Side-chain substitutions in a minibinder against a Fis-like protein

The target was a putative Fis-like DNA-binding protein from Gammaproteobacteria: MTDPVSNDTWQGEAHATDERRGQPLRECVRAALQRYFAQLGDHRPSGLYSMVIGEVEAPLLETVMHYARGNQTCAAEILGINRSTLRKKLKEHGLG

The starting design was a minibinder of 63 residues: MLKDSLIELVSALILTVADAFIEKGEKNGTPEEAEKLADRYLRKAAKSMKRFEKRLDAMEAAQ

Predicted starting complex, target first:
């Protein structure tokens, strides 16, 4: 029923590129989250949103601010958030 | 254990963001610029993940 070998007969780098193209990415996120909850057991999860989103958000803000040459108005437009929200997030991540 | 699943989760989300950069560049007709932006994001994200992993290790050791 499983056939990872047949999918891997060609090239590992091509497989990684498919993951970057986004089609299986939602499944990777869902699977990773399911594994996290399964491993958590009876423990109460706390701070998951800020812990996970913070790690994704920091490089995002850094990259967009570099692209915008430090212009917070431009960066906020690119990100689709208001300037006050961006400024708060930059301060939270030590970028502002 | 919990460390590994958190690393997987954050990695998958980082790749989703990089893909959004690529997708936007394809729609805007600027795929080369979008690839550079995605690569820059991934380089910064790799550094962030190294720090995140060390923090998770430190939290595990303190238990």
């Amino acid at each position: 029923m499983t056939d990872p070998v047949s999918n891997d007969t060609w090239q590992g780098e091509a497989h990684a590129t498919d993951e970057r193209r986004g089609q299986p990415l939602r499944e990777c996120v869902r699977a990773a989250l399911q594994r996290y909850f399964a491993q958590l057991g009876d423990h109460r999860p706390s701070g998951l949103y800020s812990m996970v989103i913070g790690e994704v958000e920091a490089p995002l803000l850094e990259t967009v601010m570099h692209y915008a040459r430090g212009n917070q108005t431009c960066a906020a437009e690119i990100l689709g958030i208001n300037r006050s929200t961006l400024r708060k997030k930059l301060k939270e991540h030590g970028l502002g | 254990m919990l460390k590994d699943s958190l690393i997987e989760l954050v990695s998958a989300l980082i790749l989703t963001v990089a893909d959004a950069f690529i997708e936007k560049g394809e729609k805007n007709g600027t795929p080369e610029e979008a690839e550079k932006l995605a690569d820059r994001y991934l380089r910064k994200a790799a550094k962030s993940m190294k720090r995140f992993e060390k923090r998770l290790d430190a939290m595990e050791a303190a238990q």

The site was a largely helical surface. Hydrophobic target residues, including Leu25, Val29, Leu33, Met51, Val52, Val56 and Pro59, lay alongside polar ones such as Arg35, Gln39, Glu55 and Glu62, and the binder covered them with two helices. All structures and binding effects described here were computed, not measured. Each variant was made from the best design so far, called the incumbent, and compared with it.

The first substitution, K44V, replaced a lysine in the binder's second helix that lay against target Pro59, Glu62 and Thr63 and formed a salt bridge with Glu62. What it produced was tighter predicted binding, and the variant became the incumbent. Valine kept contact with Pro59 and Glu62 but gave up Thr63 and the salt bridge. A compact hydrophobic group beside the proline ring may have been worth more than a flexible charge pair.

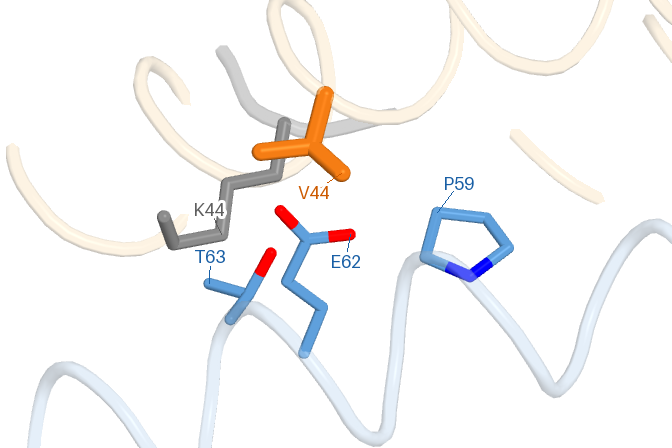
K44V beside target Pro59, Glu62 and Thr63, with the old side chain gray, the new one orange and target residues blue. In every panel, a dashed line is a polar contact in that particular model; the text counts only contacts that most of the models share.

Next came L15W with F52R. Binder Leu15 had touched target Leu25, while Phe52 had rested on target Met51 and Glu55. Under this pair, predicted affinity moved sharply downward, and the incumbent stayed. The complex could not be modelled reliably, so there were no new contacts to interpret. Either the bulk of tryptophan or a charge in place of an aromatic ring could have been responsible.

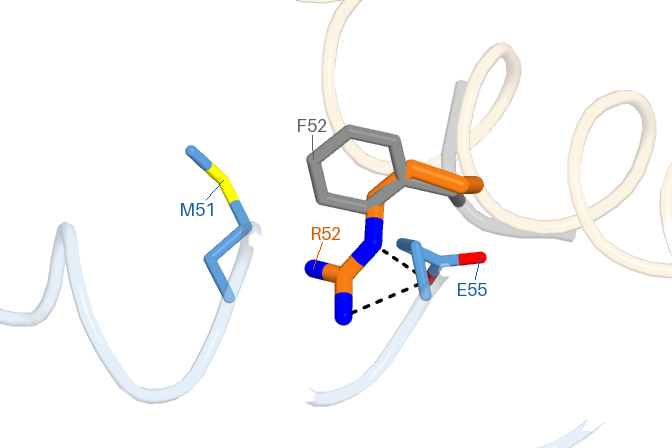
F52R with target Met51 and Glu55.

L2F and S48R altered binder Leu2, which sat against target Tyr36, Gln39 and Leu40, and Ser48, which only grazed target Glu55 and Pro59. The binder was predicted to bind about as well as before, and neither substitution was kept. Phe2 had the same partners as leucine. Arg48 met target Ala58 and Pro59 and paired with Glu62, while binder Val10 lost contact with Glu55. An added salt bridge thus came with no net benefit.

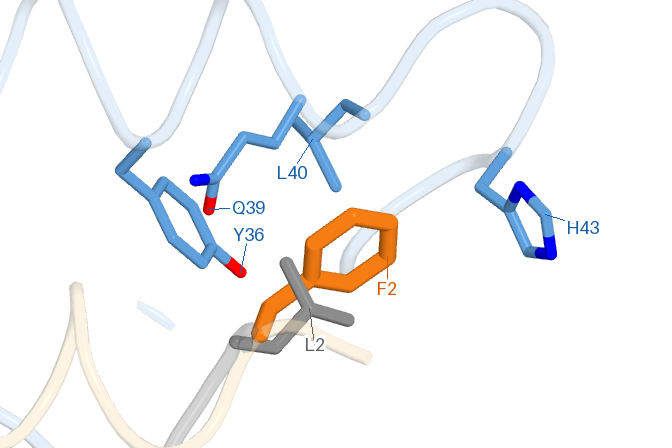
L2F among target Tyr36, Gln39, Leu40 and His43.

L9F enlarged a first-helix leucine nestled among target Val29, Ala32, Leu33 and Val52. For this variant the computed strength of binding shrank, so leucine remained. Phenylalanine reached the same residues, but binder Val10 no longer touched target Glu55. The rigid ring probably fitted this aliphatic pocket less well and nudged the helix.

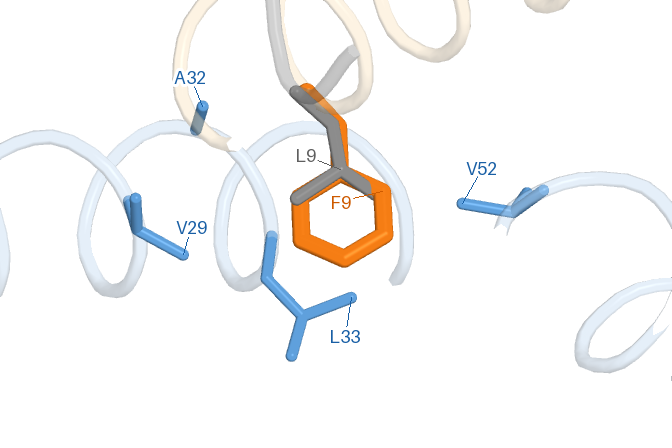
L9F among target Val29, Ala32, Leu33 and Val52.

T16M lengthened a first-helix threonine that had scarcely reached target Leu25 and Val29. The result was tighter modelled binding, and Met16 was carried forward. Methionine settled against Leu25, although binder Asp19 lost its contact with that residue. A longer, flexible hydrophobic chain plausibly closed a gap, and methionine also suits a helix better than threonine does.

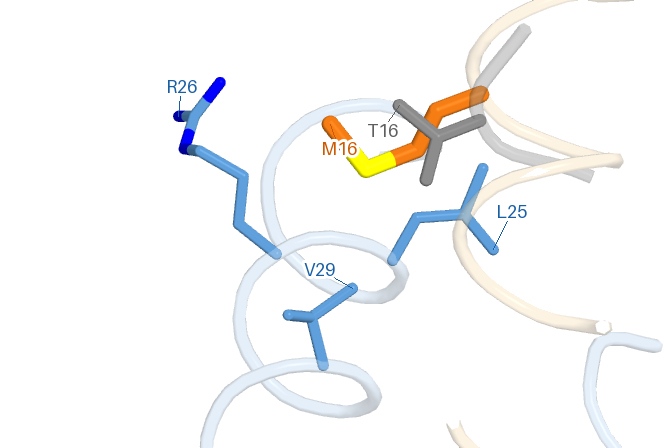
T16M near target Leu25, Arg26 and Val29.

R40G removed a second-helix side chain that leaned on target Thr63 and His66 and hydrogen-bonded to the histidine. Predicted affinity moved upward, making this the new incumbent. Gly40 only brushed Thr63, but neighbouring binder Tyr41 gained a hydrogen bond to the backbone of target Val56, one also seen in the starting design. Glycine usually destabilizes a helix, so the benefit may have been indirect, with the loss of arginine letting Tyr41 seat better.

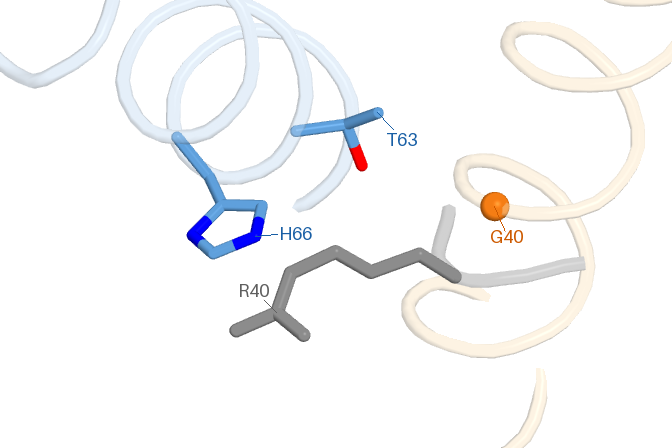
R40G opposite target Thr63 and His66.

L6T put a smaller, polar residue in place of a first-helix leucine that touched target Tyr36 and Met51. It made the binder bind far worse in the prediction and was discarded. Threonine retained Met51 but lost Tyr36. Leucine's length and hydrophobic surface were apparently needed to span the two.

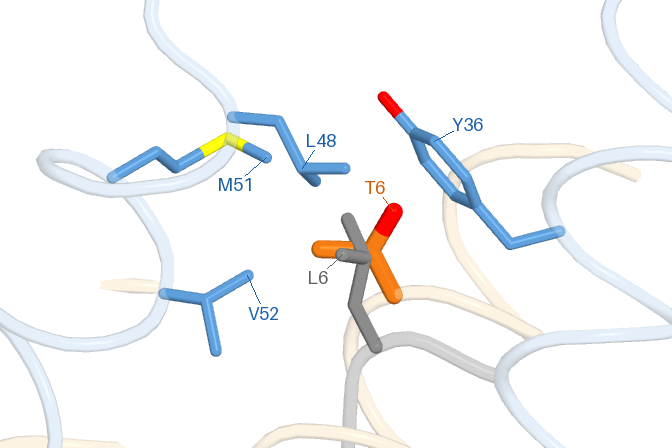
L6T with target Tyr36, Leu48, Met51 and Val52.

D19E added a methylene group to a first-helix aspartate that made only glancing contact with target Leu25. The expected strength of binding persisted, and the incumbent was unchanged. Glutamate likewise hardly reached Leu25, consistent with an exchange that preserved the charge and buried little more surface.

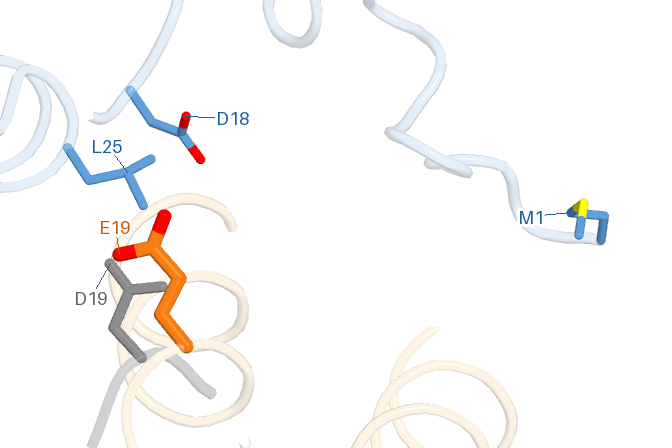
D19E near target Met1, Asp18 and Leu25.

L9I changed the branching of binder Leu9, which in this incumbent contacted target Val29, Leu33 and Val52. What it produced was essentially unaltered predicted binding, and it was not adopted. Isoleucine held Leu33 and Val52 and exchanged Val29 for Ala32, seemingly an even trade between aliphatic side chains of equal size.

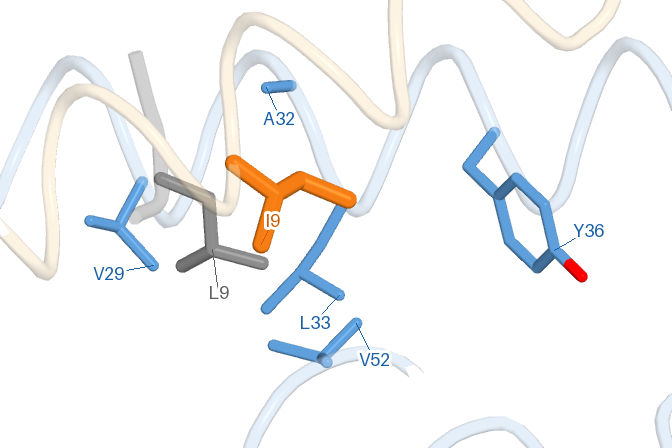
L9I among target Val29, Ala32, Leu33, Tyr36 and Val52.

M1S was then combined with D19E. The binder's terminal Met1 had no consistent partner, and its Asp19 just skimmed target Leu25. Under the pair, computed affinity rose, and both substitutions entered the incumbent. Ser1 lightly touched target Gln39, and Glu19 now rested against Leu25. Since D19E alone had been neutral, the gain presumably came from M1S or from the combination, though these modest contacts did not settle which.

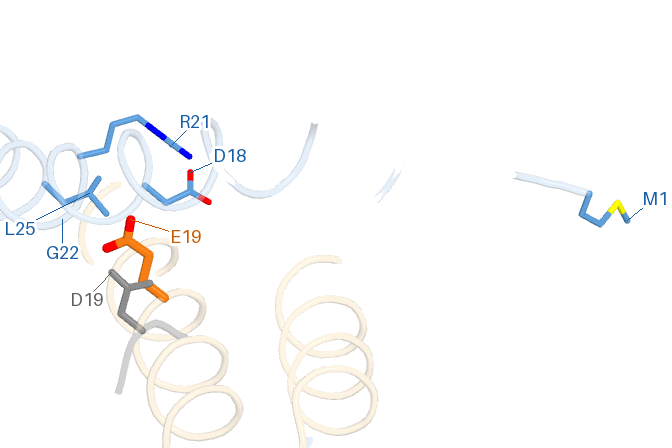
D19E with target Met1, Asp18, Arg21, Gly22 and Leu25.

M16Y introduced an aromatic ring where binder Met16 lay against target Leu25 and Arg26. The binder was predicted to bind much worse, and methionine stayed. Tyrosine touched the same residues, so the contacts did not explain the loss. Perhaps this spot required a side chain able to bend along the surface.

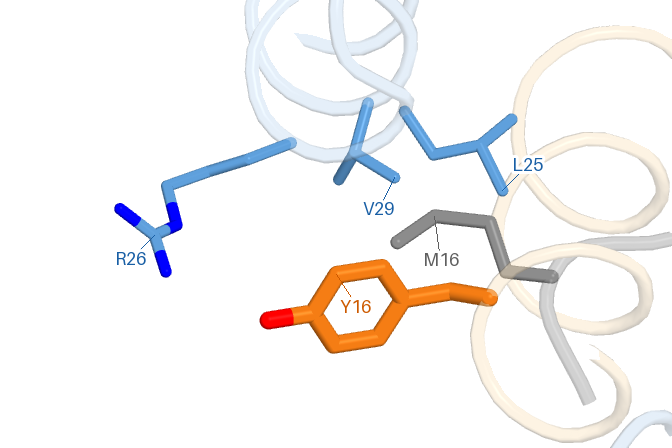
M16Y beside target Leu25, Arg26 and Val29.

L9Y and F52V changed both binder helices. Leu9 had contacted target Val29, Leu33 and Val52, and Phe52 had covered target Met51 and Glu55. For this variant the modelled strength of binding shrank greatly, and it was set aside. No dependable bound arrangement emerged. Tyrosine may have crowded a pocket that had already disfavored phenylalanine, and valine may have left Met51 uncovered, but the effects could not be separated.

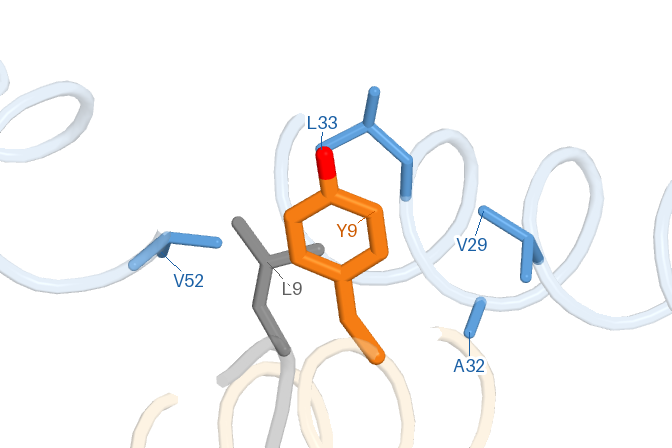
L9Y with target Val29, Ala32, Leu33 and Val52.

Another variant joined L9I to I14M in the first helix, where Leu9 met target Val29, Leu33 and Val52 and Ile14 met target Val56. Together they produced tighter predicted binding, and both were kept. Ile9 again traded Val29 for Ala32, Met14 stayed on Val56, and binder Ser5 lost contact with target Arg35. L9I had been neutral on an earlier incumbent, which pointed to I14M or the pairing. Flexible methionine may have adapted better to Val56.

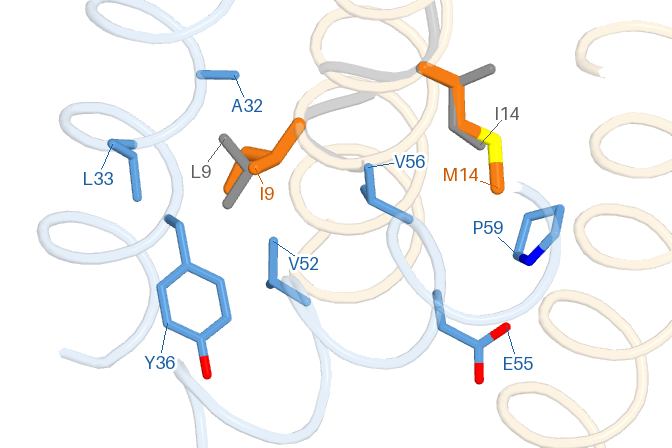
L9I and I14M with target residues including Ala32, Leu33, Val52 and Val56.

S5Q and M14F enlarged binder Ser5, which touched target Tyr36 and hydrogen-bonded to Gln39, and binder Met14, which lay on target Val56. Predicted affinity moved downward, and the incumbent held. Gln5 kept Tyr36 but shifted its hydrogen bond to target Arg35. Phe14 spread over target Trp10, Glu55, Val56 and Pro59, and binder Glu8 gained target Ala32. The broader contact may not have repaid the lost Gln39 bond or the cost of accommodating a ring.

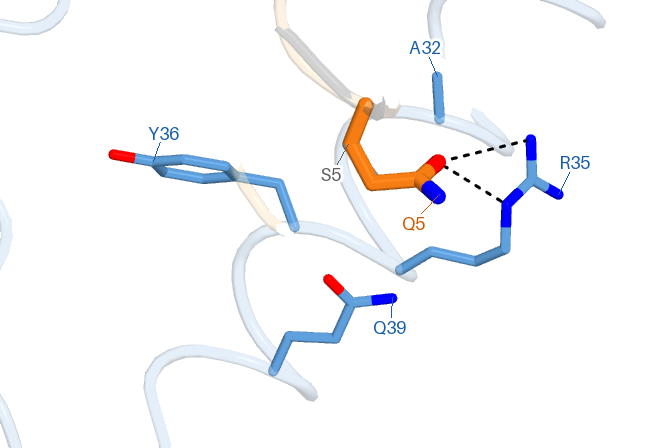
S5Q near target Ala32, Arg35, Tyr36 and Gln39, with the old binder laid onto the new pose.

A12W was paired with M16Y. Binder Ala12 had only grazed target Leu25, Cys28 and Val29, while Met16 lay against target Leu25 and Arg26. The pair made the binder bind worse in the model, and neither was retained. Trp12 pressed against the residues alanine had grazed and reached target Pro4, while Tyr16 kept only Leu25. Binder Ser11 and Leu15 also met Pro4, and Ile9 met target Tyr36. Given its earlier result alone, M16Y was the likelier liability.

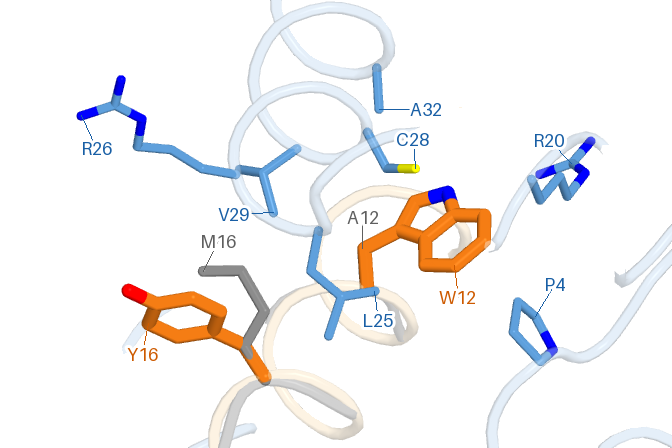
A12W and M16Y near target Pro4, Leu25, Arg26, Cys28 and Val29, with the old binder laid onto the new pose.

I9M placed an unbranched chain where binder Ile9 contacted target Ala32, Leu33 and Val52. The computed strength of binding persisted, so isoleucine remained. Methionine found the same partners, suggesting that the pocket accepted several medium-sized, nonaromatic hydrophobic shapes.

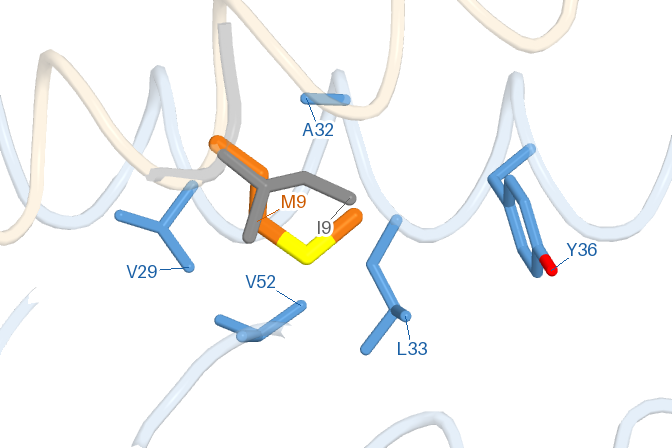
I9M among target Val29, Ala32, Leu33, Tyr36 and Val52.

E8Q neutralized a first-helix glutamate that formed a salt bridge with target Arg35. Predicted binding came out much the same, and the incumbent kept Glu8. Glutamine hydrogen-bonded to the same arginine, so a neutral polar partner appeared sufficient there.

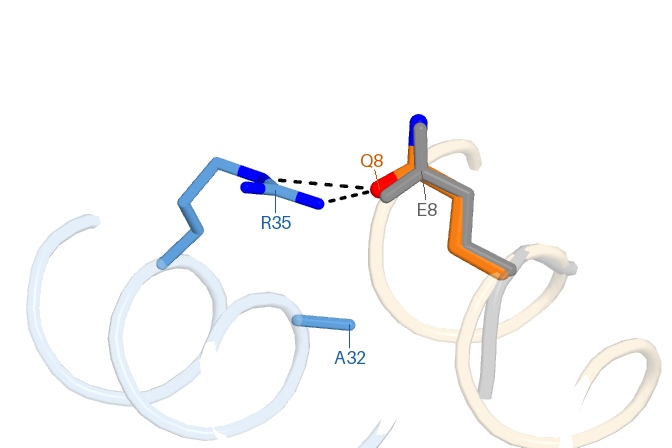
E8Q beside target Ala32 and Arg35.

F21I shortened a first-helix phenylalanine that rested on target Leu60. Under this substitution, modelled affinity did not move appreciably, and Phe21 stayed. Isoleucine made only faint contact with Leu60, implying that close packing at this position contributed little.

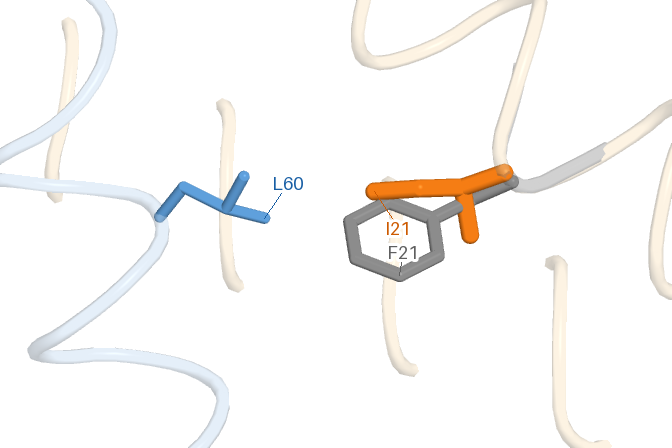
F21I near target Leu60, with the old binder laid onto the new pose.

The best design overall carried M1S, L9I, I14M, T16M, D19E, R40G and K44V. It was predicted to bind far better than the start, and its interface was modelled with confidence.

Its sequence was: SLKDSLIEIVSALMLMVAEAFIEKGEKNGTPEEAEKLADGYLRVAAKSMKRFEKRLDAMEAAQ

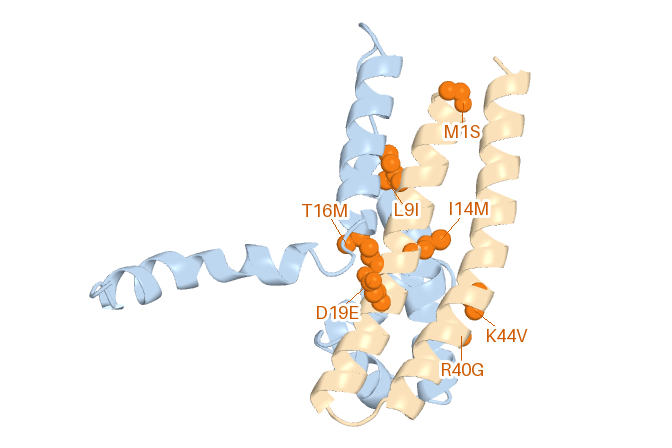
The final complex, with the target pale blue, the binder pale orange and side chains that differ from the start as orange spheres.

Taken together, the predictions favored a first helix with fitted, mostly nonaromatic hydrophobic side chains. These were leucine at binder position 6 between target Tyr36 and Met51; leucine, isoleucine or methionine at 9 against target Leu33 and Val52; methionine at 16 on target Leu25; and probably methionine at 14 on target Val56. On the second helix they favored valine at 44 beside target Pro59, and glycine over arginine at 40, with binder Tyr41 bonded to the target backbone. Binder Phe52 seemed worth preserving, although it was never changed alone. Binder Val10 and Leu13 also lined the hydrophobic interface but went untested.

The salt bridges that were probed mattered less, since position 8 accepted a neutral hydrogen-bonding partner for target Arg35 and position 44 did better without its charge. What the predictions disfavored was a short polar residue at 6 and aromatic rings at 9 or 16, even when those rings touched the same target residues as the side chains they replaced.